# Mutations in a nanobody against a Deinococcus NTF2-family protein

The nanobody covers a largely helical patch on a nuclear transport factor 2 family protein from Deinococcus, where glutamines and charged side chains lie beside a nonpolar proline and leucine. All structures and outcomes here come from computational prediction and assessment of the interface, not from measurement.

Target sequence: MIEQLIQVYFDGLYTSDPQKLSRVFHPQAHYITPSQGDFLQLSLQAYLQRVSQRTSLEGSGFIRTDHIEQIELLTEDTALAVVKCSLPGRHFTDLLALVKTEGRWTIVSKVFHWEPLPDSERMTP

Starting nanobody: QVQLQESGGGLVQPGGSLRLSCAASGSPLAGAILGWYRQPPGKQREWVATILANGLALYADSVKGRFAISRDNAKNTVYLQMNDLKPEDTAVYYCNAFKKIKDSWGQGTQVTVSS

The two are predicted to dock like this:
């Protein structure tokens, strides 16, 4: 269940599809990063708006590197995951906090760090 | 299982307007995440607009300001009002509903914008 949810998360990022992402995030979820010395926090709405401004990587030739490093069930209704993914020019390590409410897992927090990738992996415009 | 049927497509001149409808049967749309996608000729399907269960609407940059998504839960229908249509809006338009982990698609309606 959690693995399947995270796969939808990866697909939403790769295709820049905020409808896919809205399926896996809790409505009150937060998007947080301290990367490159800048602290940024967004609501789910602001995050989805940001995604809506990106171009899908589908059909671009960009090689997907997304994978799950770790999933830890803390209780029957709380979990965390560490995942890795890439977008052109950037590599991401995401810490995802998940909760189960009304029989459904959702991501309530995405905390991540990004770092630059070598030029050979940059997205062509 | 919810069944979706799009209507309202057709041939329209540049600058014109169309309103697409997507009627649902078999299950209520209340609580669903609803969206419109389109597939231009020779291209992959692309996201156009989403309306969340709470009424929040999101739009792709290419249609923002010209298209408006809305829902009428009492009529079990989602709409896409398309204004100021351009030739690049030519596509088959699909509606999508997501509820209770289930993903449902309509069969599509053709929109052609041509002079």

Numbering is sequential along each chain and follows no antibody scheme. Initially, binder I33, Y37, T50 and N96 surround target Q19, while binder F98 and D103 meet target R23. Binder W47, L56 and L58 lie along target residues Q45 to S52. Every mutation is made in the binder, and each mutant is built on and compared with the current lead, at first the starting nanobody.

## T50→Q

T50→Q in CDR2 ranks far worse and is dropped. The threonine hydrogen-bonds to target Q19 and rests against it, whereas the mutant cannot be placed reliably on the target. Glutamine can also form hydrogen bonds, but its greater length may put the polar group in an unsuitable place.

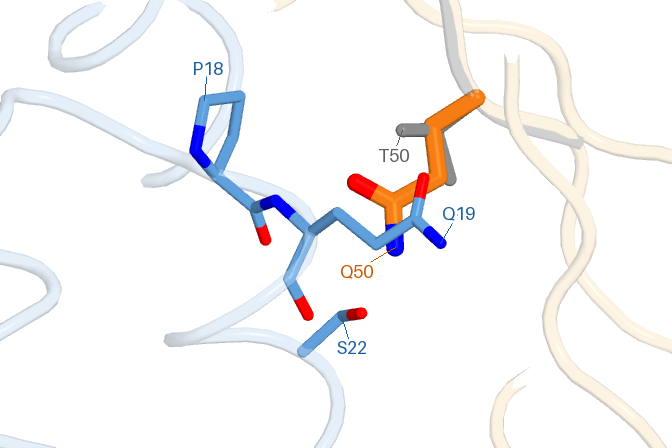
T50→Q overlaid on the lead's pose, with the old side chain gray, the new one orange and target P18, Q19 and S22 blue. The close-ups each come from a single predicted structure, whose polar contacts are dashed; only those that persist from model to model count as bonds in the text.

## T50→L

T50→L is strongly disfavored by the calculation, so threonine stays. Leucine has no hydroxyl to offer target Q19, and no dependable binding geometry emerges. Since a polar and a nonpolar replacement both fare badly, their shared extra bulk is a plausible cause.

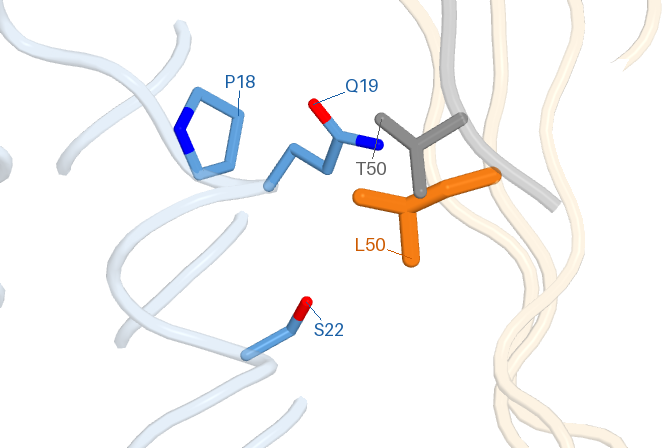
T50→L beside target P18, Q19 and S22.

## L34→F

L34→F in CDR1 leaves the ranking about the same and is not adopted. Both leucine and phenylalanine only graze target Q19. This side chain usually points into a nanobody's core, which could explain why the interface takes little notice.

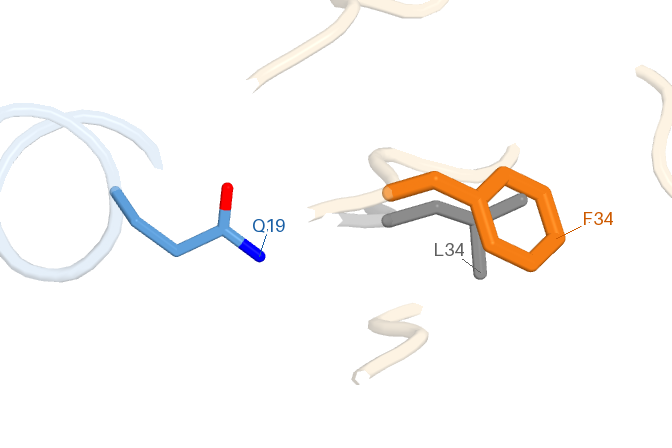
L34→F with target Q19.

## G35→N + F98→Q

With G35→N + F98→Q the modelled interface deteriorates, and neither mutation is kept. In the current lead, G35 of CDR1 just reaches target Q19 and F98 of CDR3 lies against target R23. The mutant's placement is uncertain. Crowding near Q19 or altered packing on the arginine could be responsible.

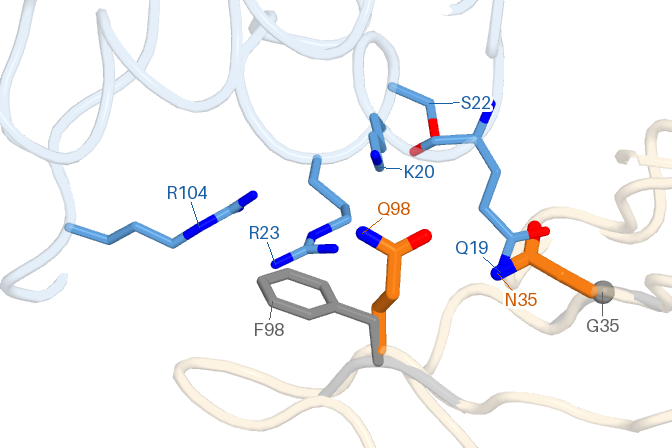
G35→N + F98→Q overlaid on the lead's pose, with target Q19, K20, S22, R23 and R104.

## L52→T + F98→D

The pair L52→T + F98→D ranks far worse and is discarded. L52 of CDR2 only brushes target S22, while F98 leans on target R23. Aspartate might seem a natural partner for arginine, yet no convincing complex is predicted. The cost cannot be assigned to either mutation alone.

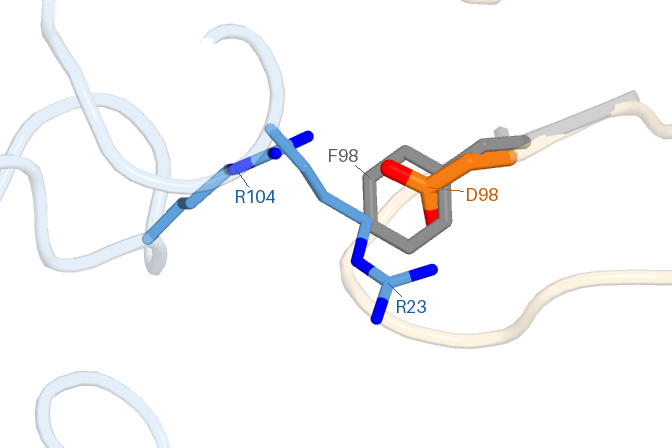
F98→D with target R23 and R104.

## G35→N + L58→N

For G35→N + L58→N, predicted affinity is much lower, and the current lead stands. L58 of CDR2 sits against target L48 and Q49, but the mutant has no well-defined position. Asparagine probably covers the target's leucine poorly, although the side chain added at binder position 35, near target Q19, may also contribute.

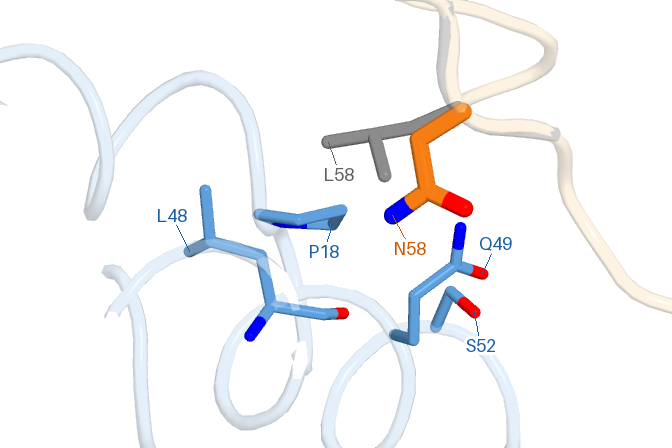
L58→N overlaid on the lead's pose, with target P18, L48, Q49 and S52.

## I101→T

I101→T in CDR3 ranks about level with the current lead, so isoleucine remains. It has no consistent target partner here, whereas threonine meets target R104 and binder L58 gains packing against target P18. Additional contacts do not necessarily bring a better ranking.

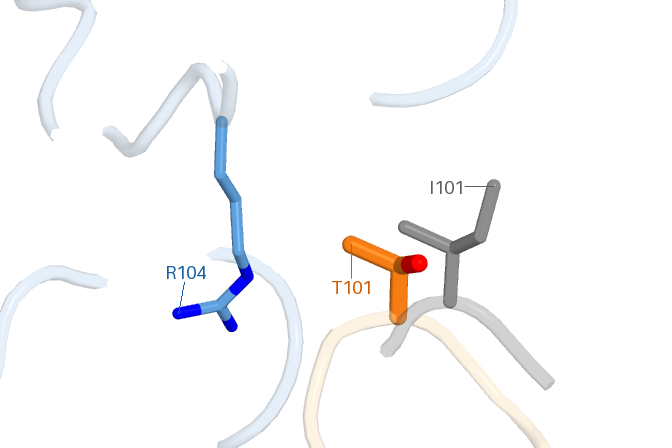
I101→T with target R104.

## G35→L + Y59→L

The calculation strongly disfavors G35→L + Y59→L, and both are dropped. The original residues lightly touch target Q19 and S52, respectively, and the mutant cannot be positioned with confidence. Leucine may overfill the space left by glycine, though the change at CDR2 position 59 confounds that reading.

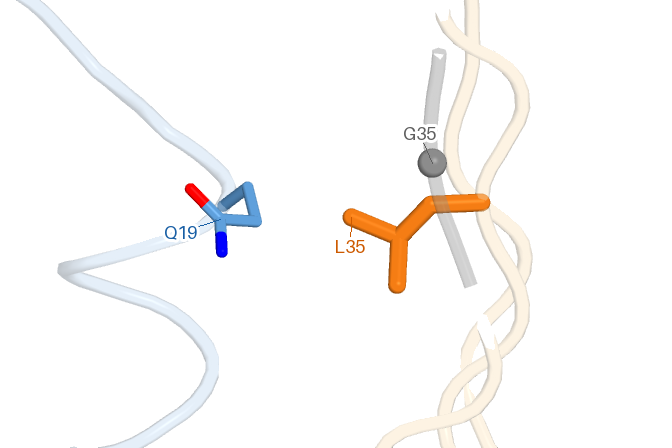
G35→L with target Q19.

## L56→S + K100→G

L56→S + K100→G improves the modelled interface and becomes the current lead. In CDR2, leucine's packing against target Q45 gives way to a faint serine contact. In CDR3, lysine has no steady partner, while glycine skims target R104. Removing a positive charge near that arginine might help, as might a more adaptable loop, but the contacts do not explain the gain.

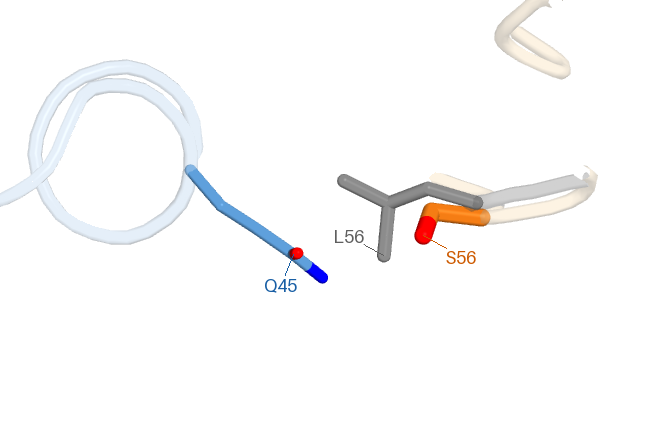
L56→S with target Q45.

## F98→S + D103→N

F98→S + D103→N ranks worse and is set aside. Both new side chains still lie against target R23, but position 98 loses its packing on target R104 and position 103 its salt bridge to R23. The backbones of binder G100 and I101 gain hydrogen bonds to R23, and I101 meets target Q4. These additions apparently cannot offset the lost charge pairing and packing.

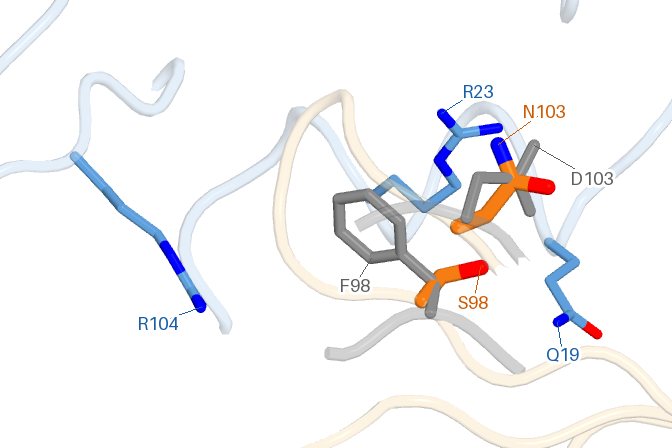
F98→S + D103→N with target Q19, R23 and R104.

## L34→R + G100→I

Predicted affinity is far lower for L34→R + G100→I, which is not carried forward. The original residues make only marginal contact with target Q19 and R104, respectively, and the mutant yields no trustworthy arrangement. A charge facing the nanobody's core or a stiffened CDR3 could each disturb the binding surface.

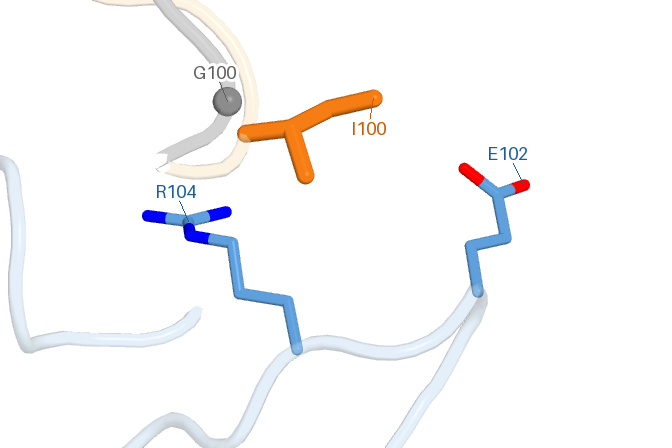
G100→I with target E102 and R104.

## D103→R

D103→R makes the modelled interface deteriorate sharply, so aspartate is retained. The aspartate rests against target R23 and forms a salt bridge with it, while the mutant's binding mode is unresolved. Arginine probably turns attraction into repulsion. Together with the earlier asparagine mutant, this suggests a preference for negative charge here.

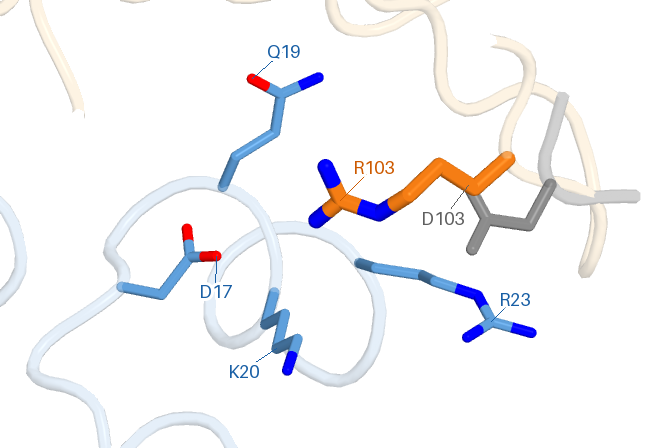
D103→R with target D17, Q19, K20 and R23.

## L34→F

L34→F, now made alongside S56 and G100, ranks far worse and is rejected. Leucine still only grazes target Q19, but this time phenylalanine gives no reliable complex. The contacts do not account for the difference from the earlier neutral result, which shows that an outcome need not transfer between backgrounds.

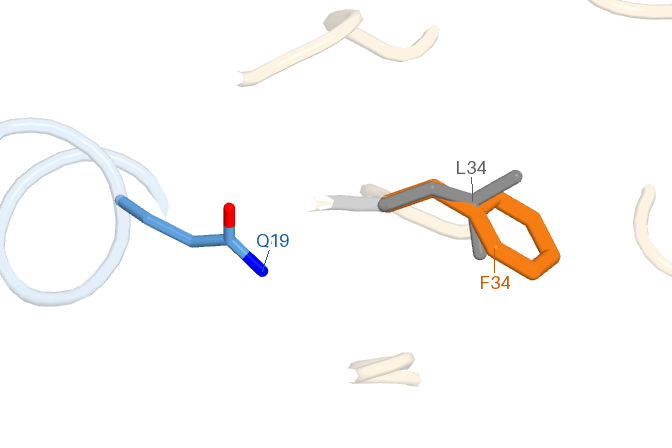
L34→F near target Q19.

## G35→Q + F98→Q

G35→Q + F98→Q is heavily disfavored, leaving the current lead in place. The G35 backbone now hydrogen-bonds to target Q19, and F98 lies against target R23 and R104. The mutant is too uncertainly placed to assign contacts. Crowding at position 35 again fits, though the second mutation prevents a firm attribution.

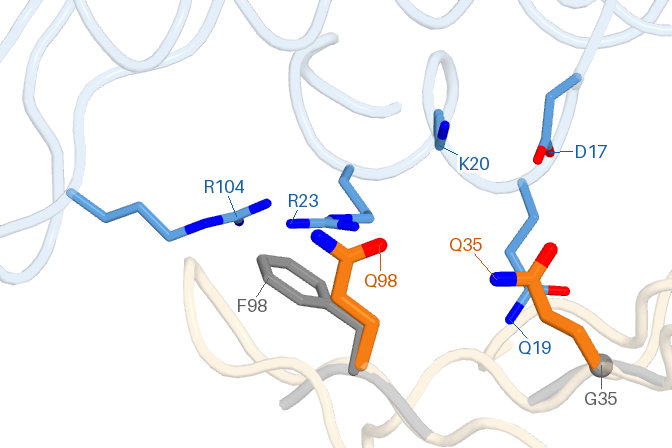
G35→Q + F98→Q overlaid on the lead's pose, with target D17, Q19, K20, R23 and R104.

## Y59→I

With Y59→I, predicted affinity is higher, and the mutant becomes the current lead. Tyrosine and isoleucine alike scarcely reach target S52, but binder S56 gains a hydrogen bond to target Q45. The benefit may be indirect, with the β-branched isoleucine adjusting the strand that supports CDR2.

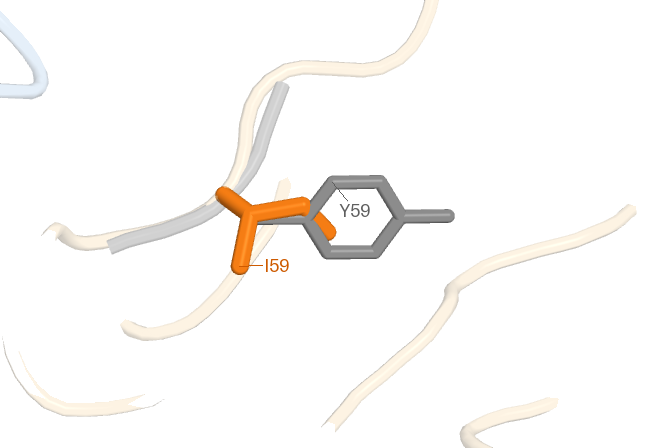
Y59→I, with no target residue near enough to draw.

## N96→S

N96→S in CDR3 ranks better and is carried forward. Both residues hydrogen-bond to target Q19, so the contacts offer no clear reason for the improvement. Either small polar residue can evidently maintain this interaction in the model.

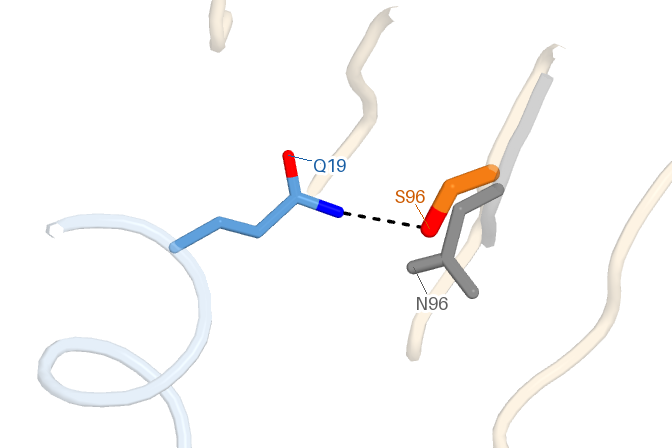
N96→S with target Q19.

## S96→N + F98→G

The calculation favors S96→N + F98→G, which takes over as the current lead. The restored asparagine keeps the hydrogen bond to target Q19 and adds one involving the backbone. Glycine makes only slight contact with target R23, where the ring had packed.

Elsewhere, binder I33 settles against R23, binder G35 regains its backbone bond to Q19, and binder L52 meets target L48, while binder I101 loses its packing on target R104. Removing the ring may let neighboring residues approach more closely, but the two mutations are not separated in this background.

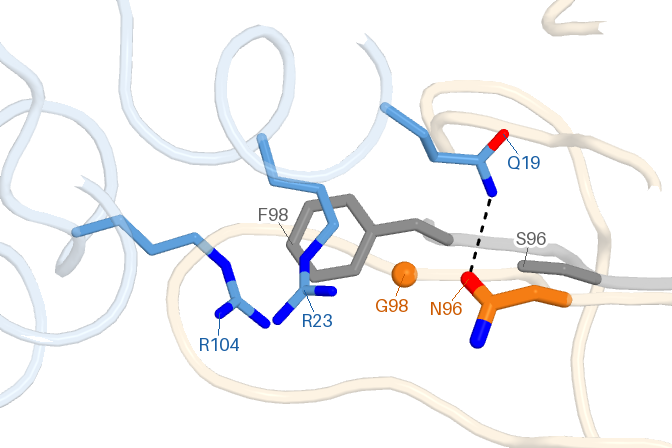
S96→N + F98→G with target Q19, R23 and R104.

## L34→S + L58→F

The modelled interface improves with L34→S + L58→F, and both are kept. Serine, like leucine, only brushes target Q19. Phenylalanine preserves the packing against target L48 and Q49 and extends it to Q45, plausibly because a broad ring spans more of the helix.

Contacts with target R23 also shift. It gains a hydrogen bond with binder N96 and backbone hydrogen bonds with binder I33 and G98, while losing a backbone-to-backbone bond with G100 and packing with D103. Either mutation could underlie the gain.

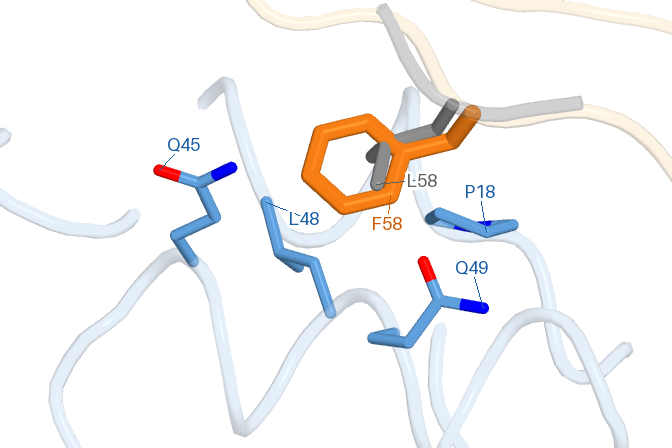
L58→F with target P18, Q45, L48 and Q49.

## G35→K

G35→K ranks far worse, so glycine stays. Its backbone hydrogen-bonds to target Q19, whereas the lysine mutant finds no credible placement. This single mutation supports the inference from the paired asparagine, leucine and glutamine mutants that a side chain here takes up room needed by Q19.

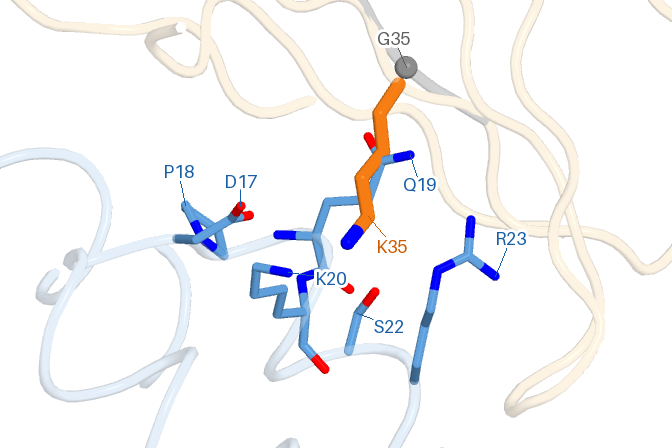
G35→K overlaid on the lead's pose, with target D17, P18, Q19, K20, S22 and R23.

## L34→S + L56→S + L58→F + Y59→I + F98→G + K100→G

The best design overall combines these mutations. It ranks far better than the starting nanobody, and its interface is predicted with confidence.

Final nanobody: QVQLQESGGGLVQPGGSLRLSCAASGSPLAGAISGWYRQPPGKQREWVATILANGSAFIADSVKGRFAISRDNAKNTVYLQMNDLKPEDTAVYYCNAGKGIKDSWGQGTQVTVSS

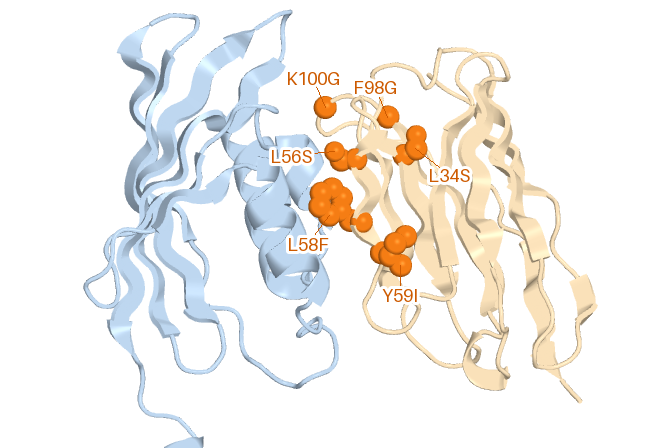
The final complex, with the target pale blue, the binder pale orange and side chains that differ from the start as orange spheres.

## What the predictions favor

The predictions favor a close, hydrogen-bonding fit around target Q19. The binder supplies it with glycine at 35, threonine at 50 and a small polar residue at 96, supported by packing from I33 and Y37. Target R23 is best served by an acidic side chain at binder position 103, with hydrogen bonds from N96 and the backbone at 33, 98 and 100. Glycine suits 98 and 100, although each entered with another mutation.

Along target Q45, L48 and Q49, the favored binder has an aromatic ring at 58 and a small hydrogen-bonding serine at 56, with isoleucine at 59 probably helping indirectly. Nonpolar binder I101 covers target Q4, L5 and V8. The framework also contributes, through positions left untested: Y37 bonds to target D17, W47 covers target D17, P18 and S52, and Q44 and D61 meet target E58 and Q53, respectively.

The calculations argue against sizeable side chains at binder position 35, longer ones at 50 and positive charge at 103. Bulky replacements at 34 also appear risky, despite that position's minimal contact with the target.